Interviewer: The target is a helix-turn-helix transcriptional regulator from Bacillales: MNFNEAVVAAMEQLGLKKSDLSRATGYSYQYIHDLINGERRWNEDSINKVCHALGIQVNFEIDERRKDARESTNENI

The starting antibody Fv, numbered sequentially along each chain, is: VH: EVQLVESGGGLVQPGGSLRLSCAASGLNSQMYVARWVRQAPGKGLEWVSLIVLDTYIDYADSVKGRFIISRHNSKNILYLQMNSLRAEDTAVYFCARKIAGTQADVWGQGTAVTVSA VL: DIQLTQSPSFLSASVGDRVTITCRASQGIYDYLAWYQQKPGRAPKLLIYAADKLESGVPSRFSGSGSGTVFTLTISSLQPEDFATYYCQQDLSTPETFGQGTKLEIK

Computed backbone of the complex, before any changes:
Amino acid sequence: MNFNEAVVAAMEQLGLKKSDLSRATGYSYQYIHDLINGERRWNEDSINKVCHALGIQVNFEIDERRKDARESTNENI
Amino acid sequence: EVQLVESGGGLVQPGGSLRLSCAASGLNSQMYVARWVRQAPGKGLEWVSLIVLDTYIDYADSVKGRFIISRHNSKNILYLQMNSLRAEDTAVYFCARKIAGTQADVWGQGTAVTVSA
Amino acid sequence: DIQLTQSPSFLSASVGDRVTITCRASQGIYDYLAWYQQKPGRAPKLLIYAADKLESGVPSRFSGSGSGTVFTLTISSLQPEDFATYYCQQDLSTPETFGQGTKLEIK
């Protein structure tokens, strides 16, 4: 699932239209429309603002093949 | 099915205050996008306020600075605190919200507010 | 602010007639236009959302069309229960304005 799909799914679950997301983020309607339709790239600012408005967390994990062999419990931070 | 019930209306003198409540019940009763709309006697519908999630609130110019919209998320109650009431605030006040997971609206039956000396 | 102007303000028609109500927005609102029916002493009832989508449980004789700035509500065969006042509303931006209303009287 890519980030666009996650945003659309969250909007559907919350009952939001693009105009509602525009209001919640402070971005223009056209900017939100372009991001969701894939006509504009996401950047750090737009990801952060949209995730904050929707209550989405983005997590990054180091690939297991690049980690020293450590117990998985140390990776839940 | 979601149902909305407004309460808190009544007769009040100019300069007084009232707090309207809108309780949502039923499945999918969360009020993520919710609004107040009013209708003065014999007049059309007038948008009063909107709340979107926890982040966006706006008001009609005629009530800005006097009315405060808020929401209790865990109880699914929408509020409208009305201060410094004027005769022109006399109306039936409706709450309305979108059903989660759809674009459909649901409206309450309205609660009457009369501001008169 | 986005103003919505409905025409006509009053409409008198017979059962079985096809009626059309127009809503004009002062600027483009895409498809962010809804139509409501209201009977005296009752809450508004959503008929059409997103300009042309019929709300669940609404009779198929109601239809909406338009985009941008000009929108229409059509009742294809007027019934006695359609006596009411009709409002358009935009929800693209705040204030989420309503049209002034169209009162439909059945002859």

Designer: All structures and outcomes here are a model's predictions, plausible but never measured.

Interviewer: Could light Y32E+S93K give the binder a tighter hold?

Designer: Yes, a tighter predicted hold, so this becomes the baseline. Light Tyr32 lay against target Lys17, Ser19 and Tyr29; glutamate keeps only the packing and hydrogen bond with Tyr29. Light 93 grazes target Arg23 either way. An acid may suit the nearby lysine, but the contacts don't explain the gain.

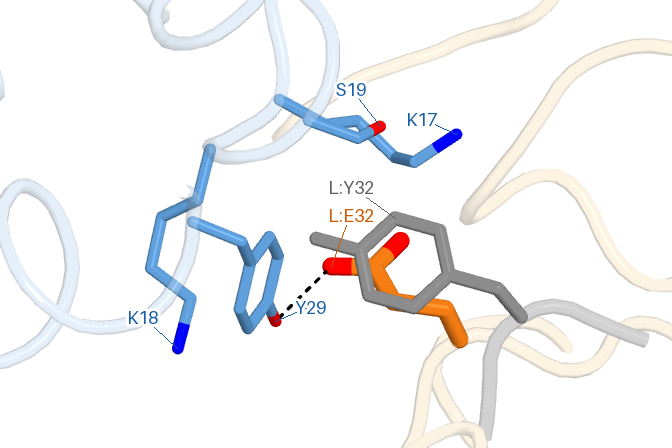
Light Y32E beside target Lys17, Ser19 and Tyr29, with the old side chain gray, the new orange and the target blue. Only one of the repeated predictions is pictured each time, with dashes for its possible hydrogen bonds; only those that persist from model to model count as bonds in the text.

Interviewer: Does heavy V33L+Y56M weaken binding?

Designer: Yes, greatly, in the model. Heavy 33 still touches target Leu16 and Asp20, and heavy 56 still meets Arg23. But heavy Leu50 and Val52 lose target Arg23 and Asp20 respectively, so the new shapes may unsettle their neighbours.

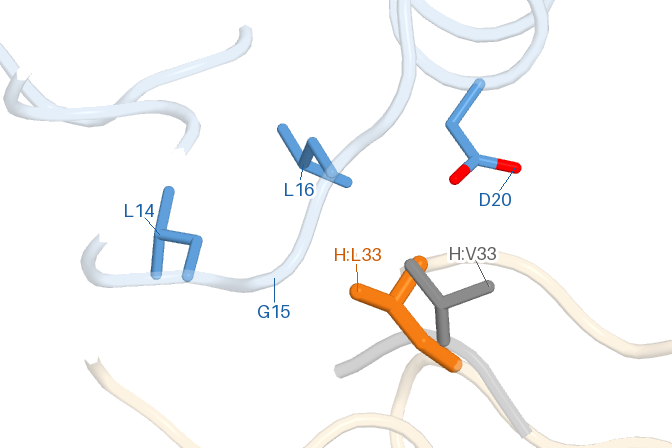
Heavy V33L near target Leu16 and Asp20.

Interviewer: Is predicted binding lower or higher after heavy L53F and light D91L?

Designer: Essentially the same. Heavy Phe53 keeps target Leu16 and adds Ala24. Light 91 trades its salt bridge with target Lys17 for packing, while its backbone hydrogen bonds survive. Light Glu32 gains bonds to target Ser19, perhaps compensating.

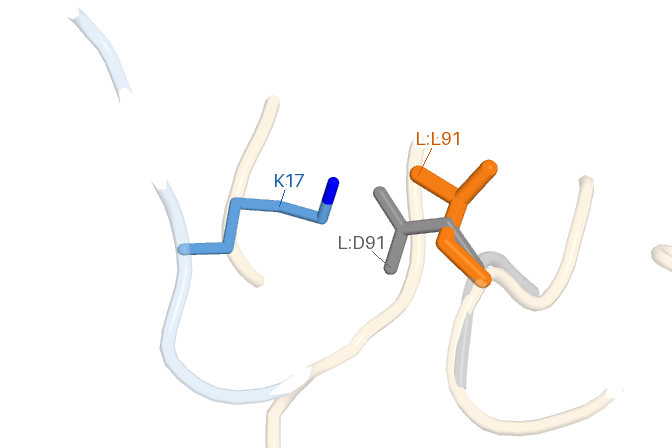
Light D91L beside target Lys17.

Interviewer: True or false: heavy V33R+G101S+Q103E with light E32D binds less tightly than the baseline.

Designer: True, as modelled. Heavy Arg33 gains a salt bridge with target Asp20, and light Asp32 gains one with Lys17, while heavy Ser101 and Glu103 hardly touch the target. However, light 32 leaves target Tyr29 and heavy Leu50 leaves Arg23. The new charge pairs may not repay that lost packing.

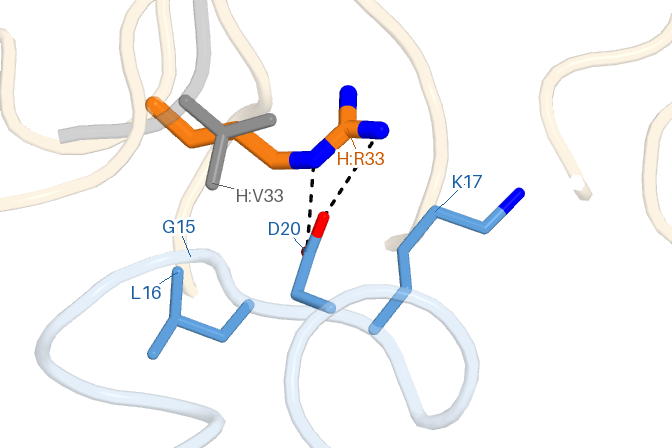
Heavy V33R near target Leu16, Lys17 and Asp20.

Interviewer: Say whether heavy L50G+K98R raises binding.

Designer: It is predicted to, and both changes enter the baseline. Heavy Lys98, in CDR-H3, merely sat near the like charge of target Lys17. Arginine, with its longer reach and broad charged tip, also packs on target Gly15 and Lys17, hydrogen-bonds to the Gly15 backbone and pairs with Asp20. That probably outweighs heavy Gly50 giving up target Arg23.

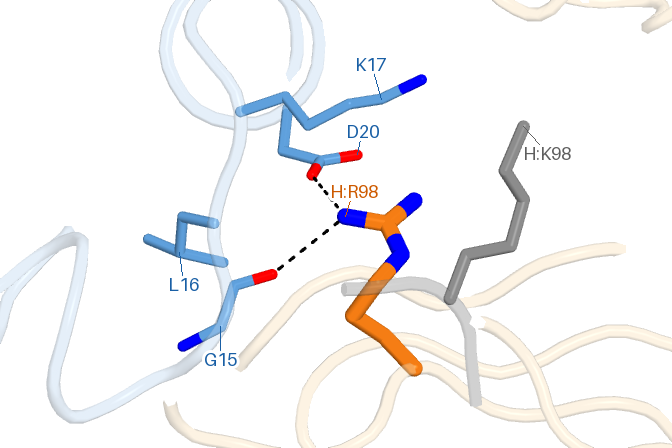
Heavy K98R among target Gly15, Lys17 and Asp20.

Interviewer: Can heavy R98W with light Y30T out-bind the baseline?

Designer: No, its predicted binding falls far short. Heavy Trp98 still covers target Gly15 and Lys17 but loses the backbone bond and the Asp20 salt bridge. Light Thr30 keeps target Tyr29 but drops tyrosine's hydrogen bond to Gln30. A salt bridge the baseline now has between light Glu32 and target Lys17 also goes. Packing alone seems a poor substitute for these polar links.

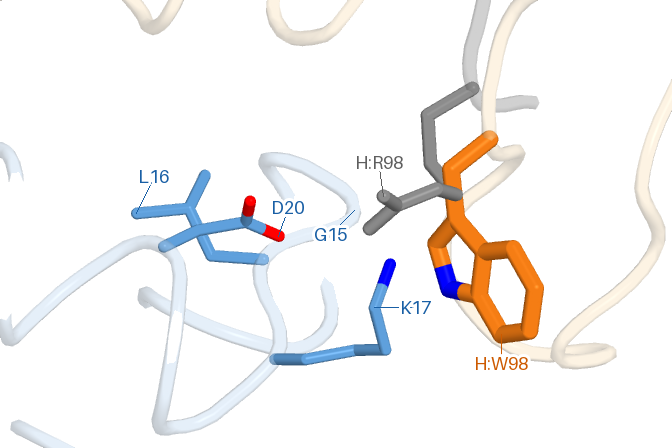
Heavy R98W among target Gly15, Lys17 and Asp20.

Interviewer: Could heavy V33Q+A100F tighten the hold?

Designer: No, the modelled hold is much looser. Heavy 33 moves from target Asp20 to Leu16. Heavy Ala100 skimmed target Glu12 through Gly15, and phenylalanine finds no firmer contact, while heavy Arg98 stops packing on Gly15. The extra bulk may displace the loop.

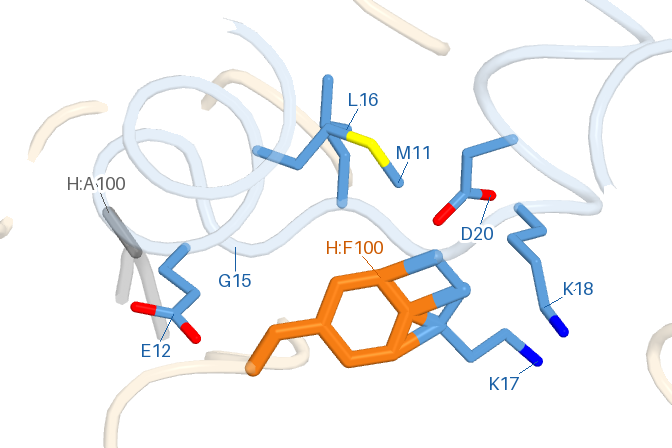
Heavy A100F near target Glu12 and Gly15, with the old binder laid onto the new pose.

Interviewer: Does heavy A100S with light T94N weaken binding?

Designer: No, predicted binding looks unaffected. Heavy Ser100 settles against target Gln13, and light Asn94 hydrogen-bonds to Arg23, which threonine only brushed. Light Asp91 now sits near target Asp20, and that repulsion may cancel the gains.

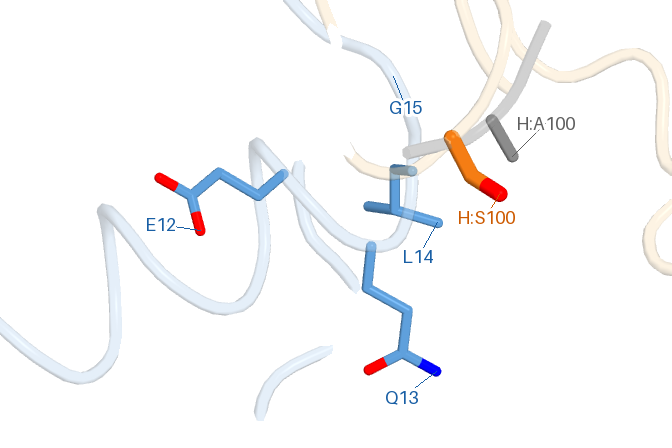
Heavy A100S beside target Glu12, Gln13, Leu14 and Gly15.

Interviewer: Is binding lower or higher after heavy Y56L+I99V and light Y30N+E32K?

Designer: Far lower, by prediction. Light Asn30 abandons target Tyr29 and Gln30. Light Lys32 holds Tyr29 but loses the Ser19 bond and cannot pair with positive Lys17, and light Asp91 loses its backbone bonds. Heavy Leu56 keeps target Arg23 and adds Ala24, while heavy 99 stays peripheral, so the light chain is the likelier cause.

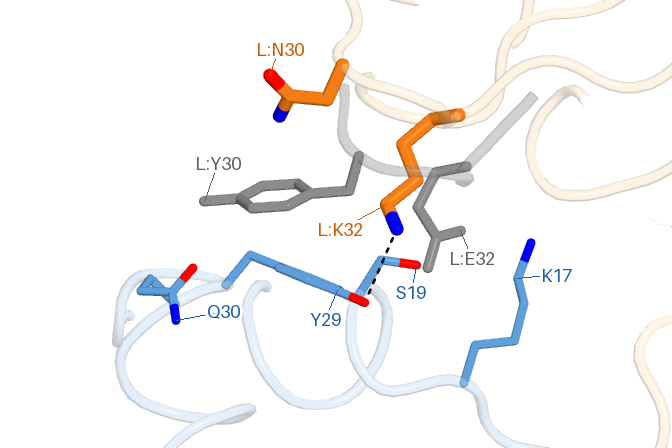
Light E32K+Y30N near target Lys17, Ser19, Tyr29 and Gln30.

Interviewer: True or false: heavy L53Y+I99T binds less tightly than the baseline.

Designer: True, in the model. Heavy 53 shifts from target Leu16 to Leu14, and heavy 99 loses its faint touch on Gly15. Phenylalanine at heavy 53 kept Leu16 in a round that tied, so losing that hydrophobic contact may matter more than ring size.

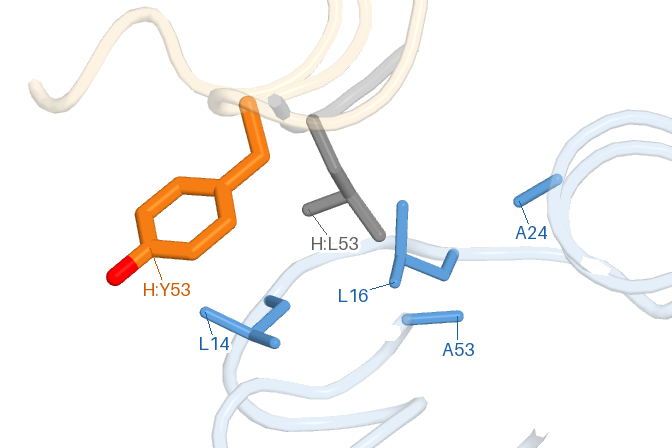
Heavy L53Y near target Leu14 and Leu16.

Interviewer: Say whether heavy Y32S+V33S+R98S with light L33F raises binding.

Designer: It doesn't; computed binding is flat. Heavy Ser98 gives up arginine's network, but heavy Ser33 now hydrogen-bonds to target Asp20. Heavy Ser32 keeps target Leu14, bonds to its backbone and adds Leu16. Light 33 remains outside the interface. Small polar residues in CDR-H1 can apparently take over arginine's job.

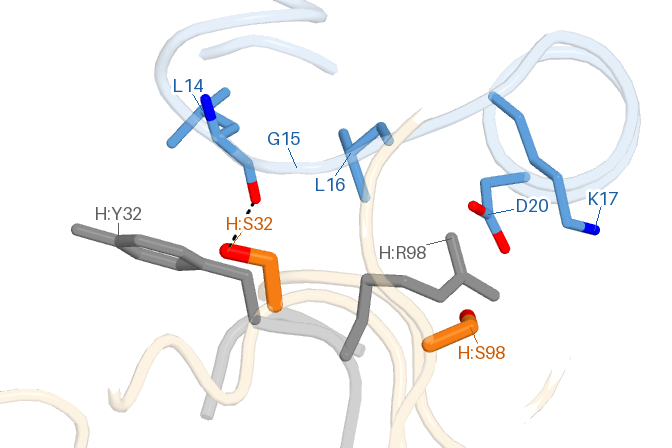
Heavy R98S+Y32S near target Leu14, Gly15, Leu16 and Asp20.

Interviewer: Can heavy Y32P+A100S with light E55D+E96F out-bind the baseline?

Designer: No, it is predicted to fall short. Heavy Pro32 keeps target Leu14, heavy Ser100 remains marginal, light 55 touches nothing, and light Phe96 packs on target Arg23, which glutamate only grazed. These contacts don't explain the drop, though proline might strain its loop.

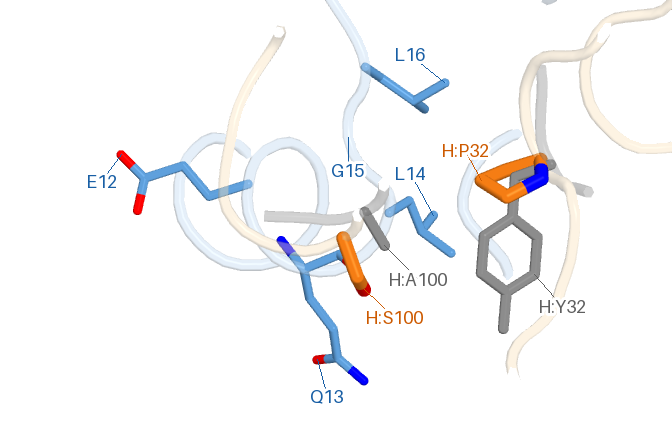
Heavy A100S+Y32P near target Glu12, Gln13 and Leu14.

Interviewer: Could heavy G50L+D105E with light E55D+T94N give a tighter hold?

Designer: Yes, a tighter modelled hold, and all four join the baseline. Heavy Leu50 restores packing on target Arg23, and light Asn94 hydrogen-bonds to it, although light Leu92 loses its backbone bond there. Light Tyr30 also reaches target His33. Heavy 105 and light 55 make no steady contact. Since light T94N appeared in an earlier tie, the leucine, or the two together, may be what helps.

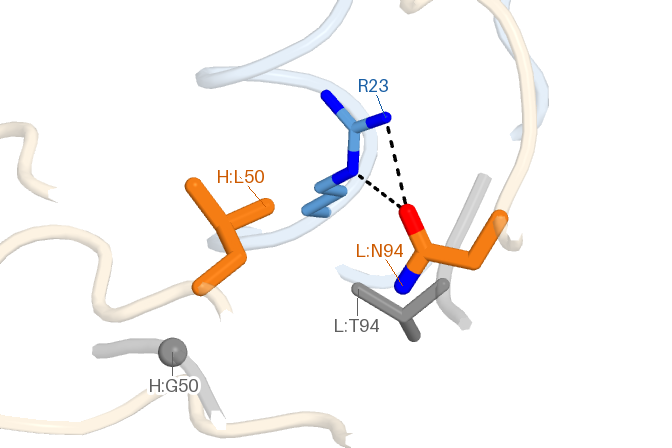
Light T94N and heavy G50L around target Arg23.

Interviewer: Does heavy V33L+R98E weaken binding?

Designer: Yes, the predicted loss is large. Heavy Leu33 touches target Asp20 as valine did, but heavy Glu98 keeps only packing on Gly15, putting an acid where arginine paired with Asp20. Heavy Gly101 loses its backbone bond to target Glu12, and light Glu32 its bridge to Lys17. Charge reversal is a likely cause, though heavy V33L also figured in an earlier steep drop.

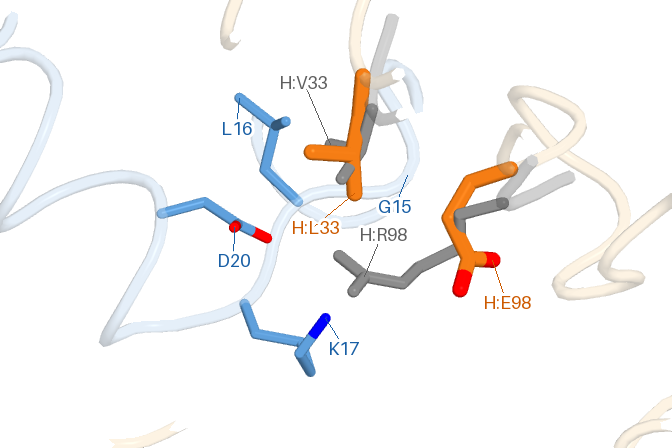
Heavy R98E+V33L near target Gly15, Lys17 and Asp20.

Interviewer: Is binding lower or higher after heavy Y32I+G101L and light Y30E+E96K?

Designer: Much lower, as computed. Heavy Ile32 and Leu101 both gain packing on target Leu16, but the backbone bond from heavy 101 to Glu12 disappears. Light Glu30 keeps target Tyr29 while losing Gln30 and His33, and light Lys96 brings a positive charge beside Arg23. Any of these could outweigh the added hydrophobic contact.

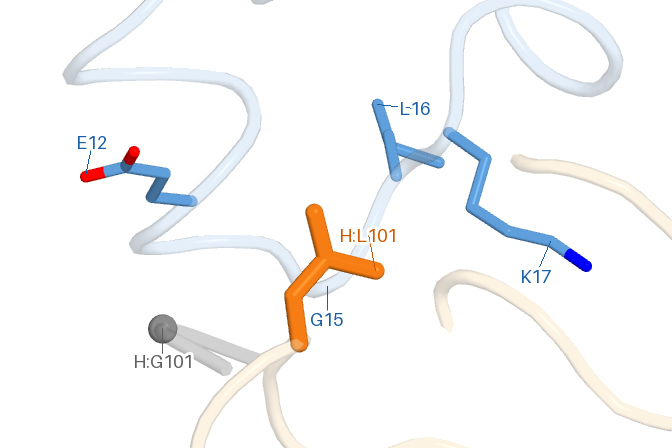
Heavy G101L near target Glu12, Gly15 and Leu16, with the old binder laid onto the new pose.

Interviewer: Which design comes out best?

Designer: The one from round thirteen, carrying heavy K98R+D105E and light Y32E+E55D+S93K+T94N. It is predicted to bind far better than the start, with moderate confidence in the interface: VH: EVQLVESGGGLVQPGGSLRLSCAASGLNSQMYVARWVRQAPGKGLEWVSLIVLDTYIDYADSVKGRFIISRHNSKNILYLQMNSLRAEDTAVYFCARRIAGTQAEVWGQGTAVTVSA VL: DIQLTQSPSFLSASVGDRVTITCRASQGIYDELAWYQQKPGRAPKLLIYAADKLDSGVPSRFSGSGSGTVFTLTISSLQPEDFATYYCQQDLKNPETFGQGTKLEIK

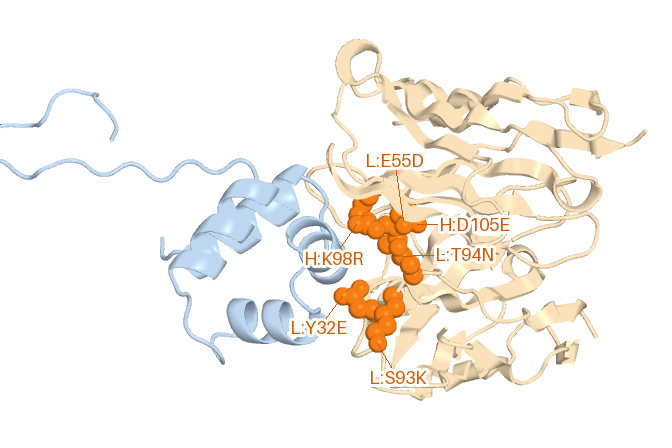
The final complex, with the target pale blue, the binder pale orange and side chains that differ from the start as orange spheres.

Interviewer: What does this target want from a binder?

Designer: The predictions favor a hydrogen-bonding partner for target Asp20 and the nearby loop backbone, supplied by heavy Arg98 or possibly by serines at heavy 32 and 33. Target Lys17 suits acids at light 32 and 91, though light 91 can tolerate leucine. Target Arg23 suits packing from heavy Leu50 and Tyr56, with a hydrogen bond from light Asn94. Light Tyr30 covers target Tyr29, Gln30 and His33, while a hydrophobic heavy 53 covers Leu16.

The changes come in groups, so individual blame is uncertain. Still, the predictions favor keeping heavy 33, 100 and 101 small and retaining light Tyr30, while avoiding tryptophan or glutamate at heavy 98 and lysine at light 32 or 96.